Scientist: The target is the ATP-dependent DNA helicase RecQ from Staphylococcus, with this sequence: MILQLKKLLSNEVEVFTTPFKQKATEKVFINTVEGVDRVLFSQLVEVRKKLSDKLTIAPVSIFSDYTLEEFAKRKPASKQDMINIDGVGSYKLKHYCPAFLETIQNYKAKV

The starting antibody Fv, numbered sequentially along each chain, is: VH: QVQLVQSGAELKKPGASVKLSCKASGYTFTKSNISWVKQATGQGLEWIGEILILALVTYYNEKFKGRATLTADKSTSTAYMELRSLRSEDSAVYFCARSTPESPLDIWGTGTTVTVSS VL: DIQMTQSPSSLSASVGDRVTITCKASDHLAGVLAWYQQKPGQAPRLLISGASKLQTGVPSRFSGSGTGKDYTLTISSLQPEDFATYYCQQDVSIPDTFGGGTKVEIK

Predicted structure:
Amino acid sequence: MILQLKKLLSNEVEVFTTPFKQKATEKVFINTVEGVDRVLFSQLVEVRKKLSDKLTIAPVSIFSDYTLEEFAKRKPASKQDMINIDGVGSYKLKHYCPAFLETIQNYKAKV
Amino acid sequence: QVQLVQSGAELKKPGASVKLSCKASGYTFTKSNISWVKQATGQGLEWIGEILILALVTYYNEKFKGRATLTADKSTSTAYMELRSLRSEDSAVYFCARSTPESPLDIWGTGTTVTVSS
Amino acid sequence: DIQMTQSPSSLSASVGDRVTITCKASDHLAGVLAWYQQKPGQAPRLLISGASKLQTGVPSRFSGSGTGKDYTLTISSLQPEDFATYYCQQDVSIPDTFGGGTKVEIK
Repeated sequence: MILQLKKLLSNEVEVFTTPFKQKATEKVFINTVEGVDRVLFSQLVEVRKKLSDKLTIAPVSIFSDYTLEEFAKRKPASKQDMINIDGVGSYKLKHYCPAFLETIQNYKAKV
Repeated sequence: QVQLVQSGAELKKPGASVKLSCKASGYTFTKSNISWVKQATGQGLEWIGEILILALVTYYNEKFKGRATLTADKSTSTAYMELRSLRSEDSAVYFCARSTPESPLDIWGTGTTVTVSS
Repeated sequence: DIQMTQSPSSLSASVGDRVTITCKASDHLAGVLAWYQQKPGQAPRLLISGASKLQTGVPSRFSGSGTGKDYTLTISSLQPEDFATYYCQQDVSIPDTFGGGTKVEIK
């Protein structure tokens, strides 16, 4: 994806509302505290697991926890929204994103 | 030198099957996907499907309605496409082409001509 | 399926001319579009990925642009080796789809 945003958001920011802050220096934990929908995140982790098993690759090679937390926070509705999230390139948009978009859409329809 | 070498021309009758091969060299085969693309004489390009080599996962264009089967042999770095129940409109040049997470179809085979004559 | 409408279907041009080929998609592509060149009897050659990323070894006279549904391939100064057929391809959604092609002929 040629319009991928710079990783300026990779700067460390620490805000803690969970009991597990051992890796509090990770960007993922900061985003977790700042409005990440944990029910949706848990569902997205299951989608990632199913894909990684099917494709015989590590779960992080699908999407990082940081990217899944961004999905749970931003709740993208389209591939156009997805491409603007760090960690989403053209290959992943084509092969991985449909399963995540479907899960997000179904989740939003229930709440 | 990265290349895809395709099998030779095929002459078939309607109703028969054909199995085309595409041998990769010069790169790590399992880090790529192989797509198959049809081009009838004087016509444009039509995507048939792809196979993700690492896990051998396949995706197909519905137009081929399960008549096409994509496989690969990792030990010989060779991808295959079988097309069943051949019709005269299946007469075309069939290309295999490589894609990777970093690039769309960046390396193409030279094509295999399939002629289906009644 | 995303339909790709390419125009013109053919054009005649002279060496040195500026050539513009357009490709319109039936749905938004998020910039995920490729351009290929094909000469008679040969396989297609990738020129541009991601709407505007020039591939290694492709002359700088080729450029691509566009967003959403509308994309353009431009050849700034046509050379003898550029007479070929050009195809766009969306690579954002399965099945992949190609435009109908633009044949660029010598005037």

Colleague: All structures and binding outcomes here are a model's predictions, not measurements.

Scientist: The first trial is VH P101R, in CDR-H3, where the proline rests against target Y91. What happens?

Colleague: The variant is more likely to bind, by the model, and becomes the template for further swaps. Arginine keeps the Y91 contact and hydrogen bonds to target Y96, though its charge lies near target K92. Its longer reach may help, or the loop may simply sit better without proline.

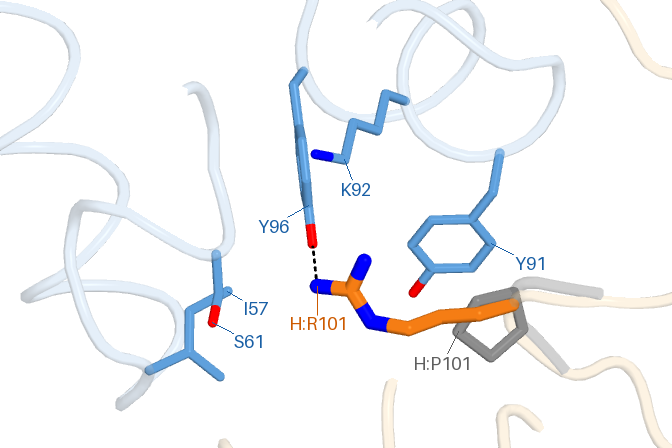
VH P101R near target Y91, K92 and Y96, with the old side chain gray, the new one orange and target residues blue. Only one of the repeated predictions is pictured each time, with dashes for its possible hydrogen bonds; some don't hold up in repeat predictions, and the text doesn't count them.

Scientist: What about VL V32S with S93V? V32 in CDR-L1 lies against target S90, while S93 in CDR-L3 only grazes target K79 and K94.

Colleague: That pair is predicted to be harmful. The new serine hydrogen bonds to S90 and the new valine meets K79, but VL D91 loses its salt bridge to K94 and VL V92 its backbone hydrogen bond to K79. The gains apparently don't cover the disturbance to CDR-L3.

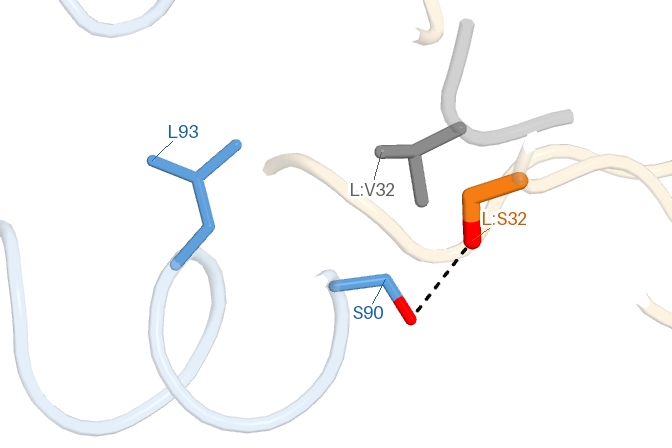
VL V32S beside target S90 and L93.

Scientist: In CDR-H2, VH L54 skims target L55, T56 and I57, and VH Y59 skims target K54 and H95. How do L54T and Y59L fare together?

Colleague: By the model, this design is less likely to bind. Both new side chains remain marginal, and hydrogen bonds even appear elsewhere, so the contacts don't explain the drop. Losing the aromatic ring near H95 is one possibility.

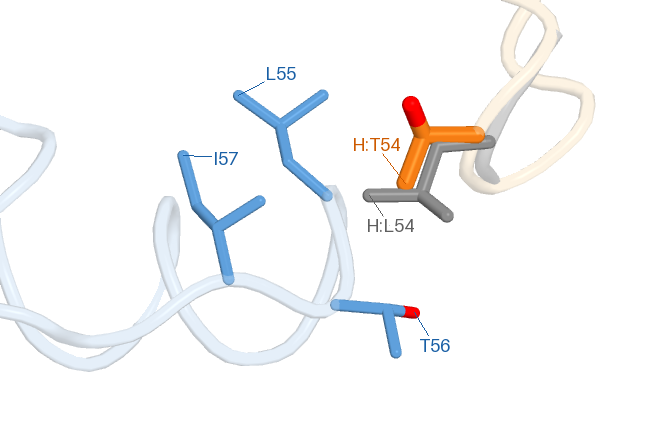
VH L54T beside target L55, T56 and I57.

Scientist: Suppose that lightly engaged leucine gets VH L54I instead, along with VL I94V. The CDR-L3 isoleucine leans on target K94.

Colleague: The combination is predicted to be harmful. VH I54 settles against target I57, but the shorter valine hardly reaches K94, and VH N33 in CDR-H1 loses its hydrogen bond to target Y91. Lysine has a long hydrocarbon stem, and uncovering it may be part of the cost.

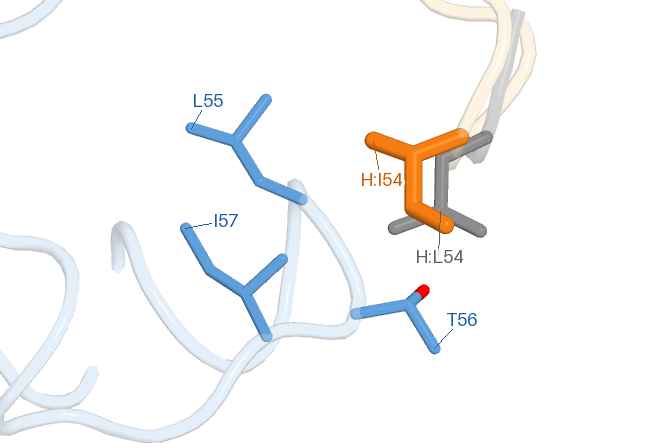
VH L54I next to target L55, T56 and I57.

Scientist: VL D96, in CDR-L3, forms a salt bridge with target K94. What does D96W do?

Colleague: It makes the antibody far less likely to bind, by the model, and no reliable placement on the target emerges. Tryptophan removes the negative charge and adds considerable bulk, and either could plausibly upset the fit around K94.

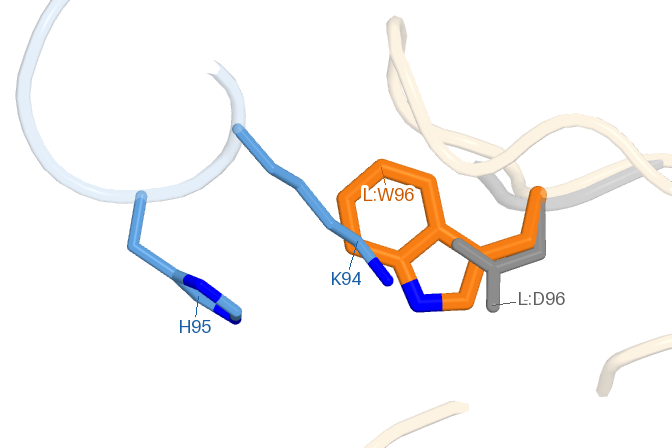
VL D96W near target K94 and H95, with the variant laid onto the earlier design's pose.

Scientist: And VH L54Q alone, at the leucine that brushes target L55, T56 and I57?

Colleague: It is predicted to be harmless, with no real gain, so the template stays. Glutamine brushes the same residues, suggesting that this position is peripheral. That casts some suspicion on the partner swaps in the earlier L54 trials, though threonine and isoleucine could behave differently from glutamine.

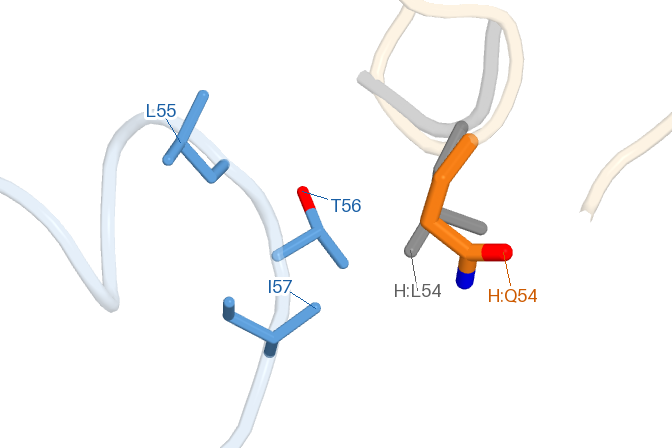
VH L54Q alongside target L55, T56 and I57.

Scientist: Next comes VH T100L with VL V32I. The CDR-H3 threonine is just within reach of target Y91, and the valine contacts target S90.

Colleague: The model makes this one less likely to bind. Each larger side chain only repeats its predecessor's contact. VL S93 gains a hydrogen bond to target K79, but VH N33 loses its own to Y91. The added bulk may nudge the interface out of alignment.

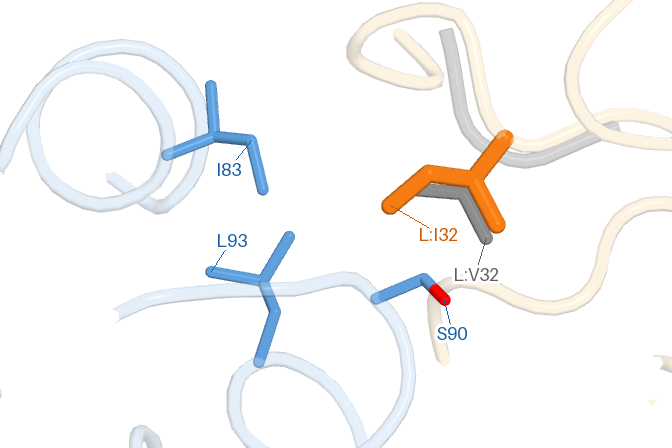
VL V32I near target I83, S90 and L93.

Scientist: How about VH A55I with VL S93D? The CDR-H2 alanine sits against target L55, and the serine is at the fringe of target K79 and K94.

Colleague: Together they are predicted to be very harmful, and the complex has no trustworthy pose. Isoleucine may crowd L55, or aspartate may disturb CDR-L3 despite the nearby lysines. The trial can't separate the two.

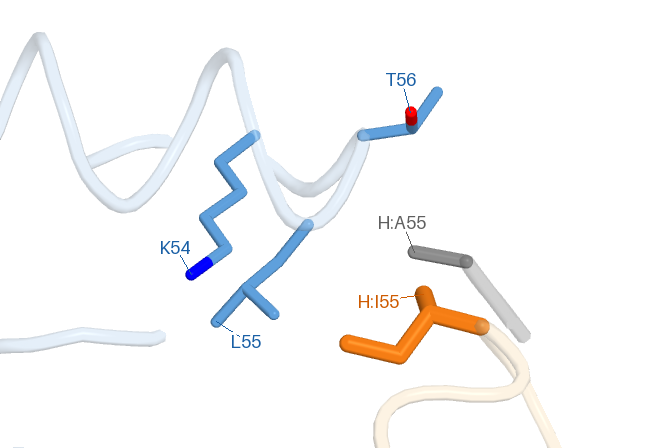
VH A55I by target K54, L55 and T56.

Scientist: Then take that alanine against target L55 by itself, with VH A55Q.

Colleague: Binding is less likely, by the model. Glutamine makes only glancing contact with target L55 and I57, VH V57 comes away from target K54, and the VH N33 hydrogen bond to target Y91 goes. I infer that a small side chain lets this loop lie close.

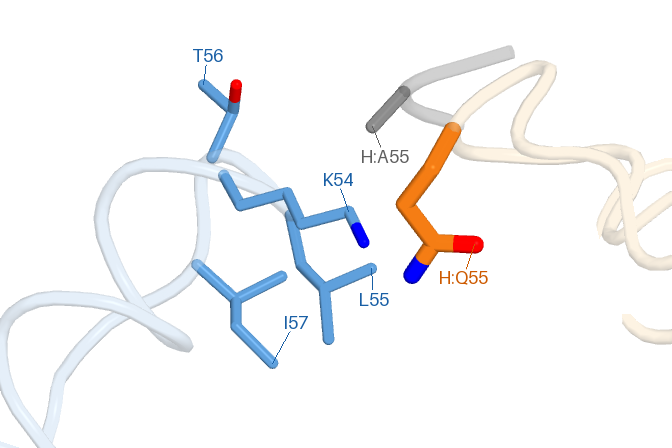
VH A55Q among target K54, L55, T56 and I57.

Scientist: Now VH L52F with VL D91Y. The CDR-H2 leucine contacts target H95, and the CDR-L3 aspartate has a salt bridge to target K94.

Colleague: This pair is predicted to be helpful, and both swaps enter the template. The phenylalanine lies against target L55, while the new VL tyrosine only skirts target S90 and K94. Elsewhere, VH N33 nestles against target Y91, VH Y59 meets H95, and VH R101 hydrogen bonds to the backbone of target S61.

Better seating of VH may outweigh the lost salt bridge, particularly as VL D96 still pairs with K94. Neither swap can take the credit alone.

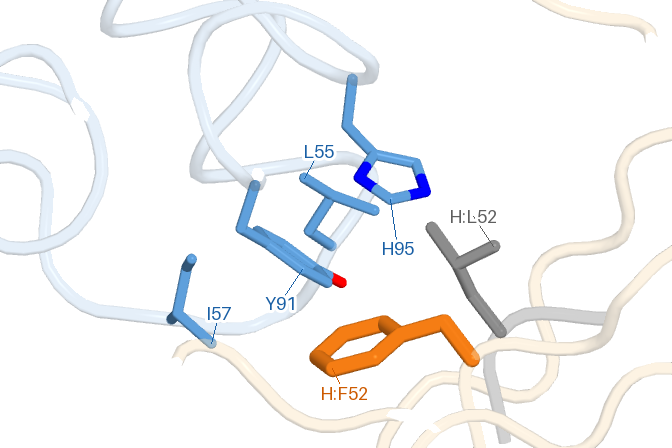
VH L52F amid target L55, I57, Y91 and H95.

Scientist: From there, what of VH F52E with VL D96L? Those residues supply the ring against target L55 and a salt bridge to target K94.

Colleague: The result is much less likely to bind, by the model, with no dependable pose to inspect. A charge now faces a hydrophobic patch, and a hydrophobic residue replaces a lysine's partner. Either mismatch could be responsible.

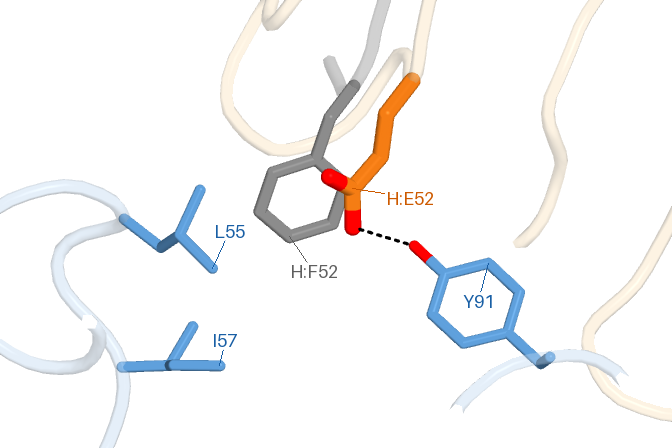
VH F52E near target L55, I57 and Y91.

Scientist: What if the aspartate paired with target K94 becomes something small and polar, with VL D96S alone?

Colleague: That is predicted to be severely harmful, and again the model can't place the antibody with confidence. Serine adds no bulk, so crowding is an unlikely explanation. Tryptophan, leucine and serine all lack the carboxylate, which points to the salt bridge as what matters here.

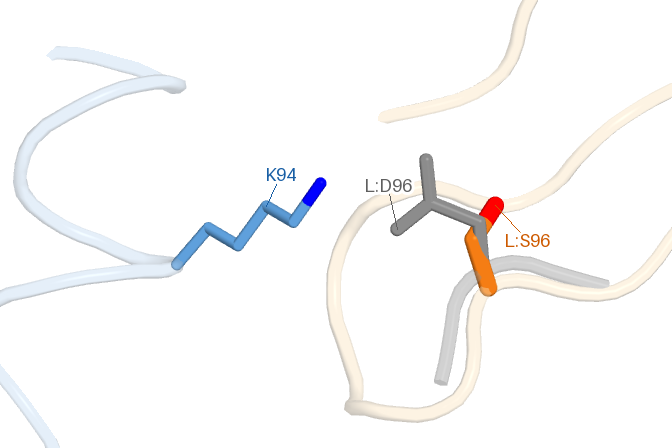
VL D96S near target K94, with the variant laid onto the earlier design's pose.

Scientist: Consider VH F52Q with VL I94L, where the phenylalanine touches target L55 and the isoleucine touches target K94.

Colleague: By the model, the design is less likely to bind. Leucine preserves the K94 contact, but glutamine leaves L55 and scarcely reaches target Y91. VH N33 loses its hold on Y91, and VH E50 in CDR-H2 no longer presses against target H95. Removing the ring probably loosens this area, although the leucine may contribute.

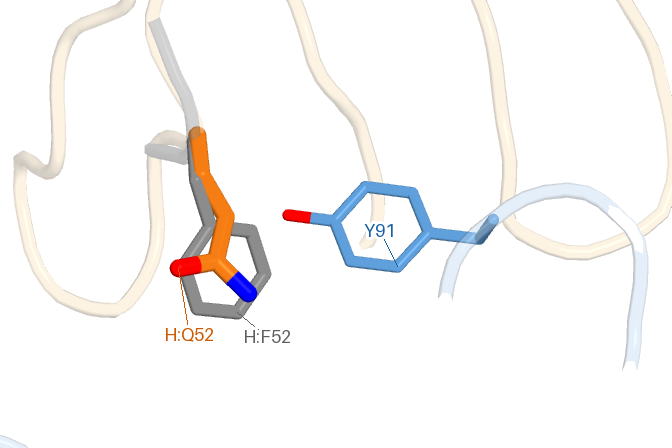
VH F52Q near target Y91, with the old binder laid onto the new pose.

Scientist: And VH A55D with VH Y59D? In the template, the alanine meets target L55 and the tyrosine meets target H95.

Colleague: The predicted harm is large. VH D55 hardly touches L55, and VH D59 finds no lasting partner. VH N33 again lets go of target Y91, and VH E50 stops lying against H95. Although the target has several lysines here, acids seem poor substitutes for close nonpolar or aromatic contact.

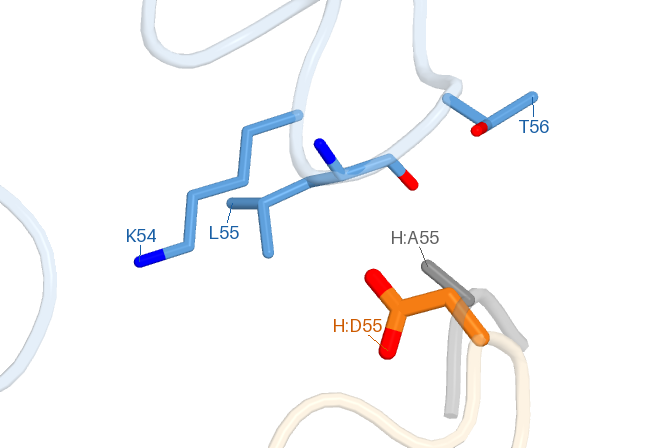
VH A55D beside target K54, L55 and T56.

Scientist: Over in CDR-L1, what do VL H28E and A30V do? The histidine rests on target Q80 and hydrogen bonds to it, and the alanine touches target Q80 and I83.

Colleague: They make the antibody more likely to bind, by the model, and both join the template. Valine keeps alanine's contacts and extends to target K79. VL E28 makes a backbone hydrogen bond to K79, while VL V92 loses its own, and it is the neighboring VL D27 that gains a salt bridge to that lysine. The loop seems to fit around K79 more fully, but the swaps' separate shares are unknown.

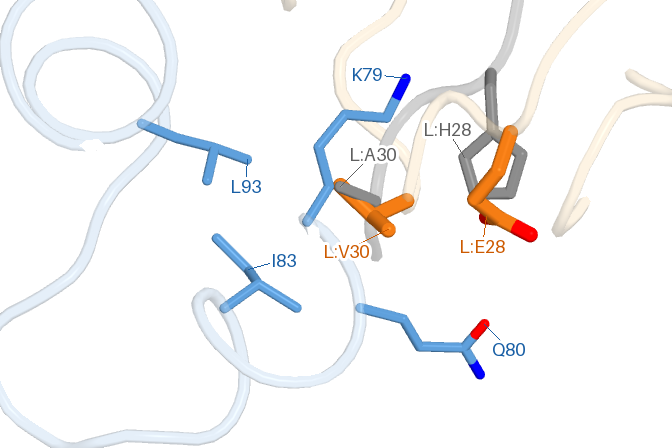
VL H28E and A30V with target K79, Q80, I83 and L93.

Scientist: What about VH R101I? The arginine lies against target Y91 and Y96, hydrogen bonds to Y96 and the S61 backbone, and sits near target K92.

Colleague: The swap is predicted to be harmless, though no better, so arginine stays. Isoleucine retains only the Y91 contact. Perhaps relieving the repulsion from K92 offsets the lost hydrogen bonds, or perhaps covering Y91 without a proline is what counts.

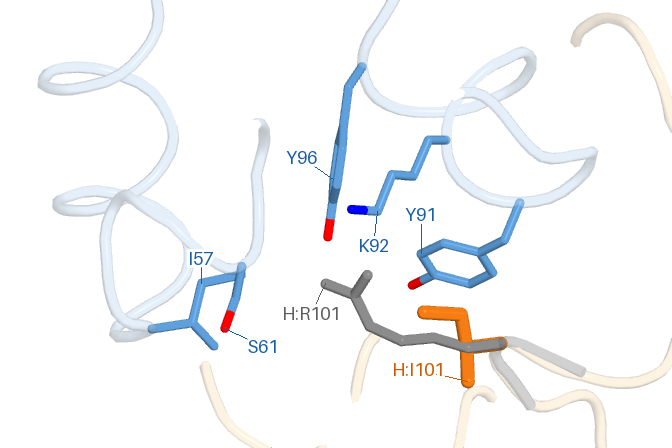
VH R101I among target I57, S61, Y91, K92 and Y96.

Scientist: Which design comes out best overall?

Colleague: The one carrying VH L52F and P101R with VL H28E, A30V and D91Y. By the model, it is far more likely to bind than the start, and its interface is confidently predicted. Its sequence is: VH: QVQLVQSGAELKKPGASVKLSCKASGYTFTKSNISWVKQATGQGLEWIGEIFILALVTYYNEKFKGRATLTADKSTSTAYMELRSLRSEDSAVYFCARSTRESPLDIWGTGTTVTVSS VL: DIQMTQSPSSLSASVGDRVTITCKASDELVGVLAWYQQKPGQAPRLLISGASKLQTGVPSRFSGSGTGKDYTLTISSLQPEDFATYYCQQYVSIPDTFGGGTKVEIK

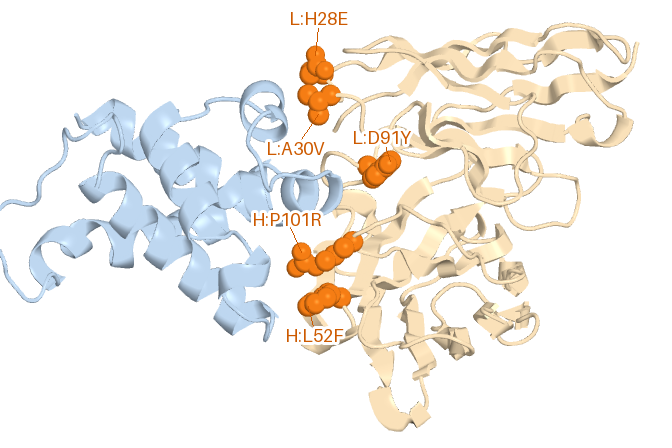
The whole final complex, with the target pale blue, the binder pale orange and side chains that differ from the start as orange spheres.

Scientist: So what does this target want from a binder?

Colleague: Most clearly, the predictions favor an acid facing target K94. VL D96 serves that role, alongside VH E50, with VL I94 against the lysine's stem. At target L55 and I57 they favor hydrophobic contact from VH F52, supported at L55 by a small VH A55 and by VH V57. Target H95 is met by VH E50 and the ring of VH Y59.

Target Y91 takes a hydrogen bond from VH N33, lost in several designs that fare worse, and contact from VH 101, where arginine or isoleucine serves. Around target K79, Q80 and I83, the favored loop combines VL V30, the backbone of VL E28 and the acidic VL D27, while VL V32 covers target S90.

The predictions argue against removing the VL D96 charge or enlarging VH A55 and, less firmly because those swaps come paired, against polar residues at VH 52 or losing the ring at VH 59. They also caution against counting on charge alone, since the best design gives up the VL D91 salt bridge.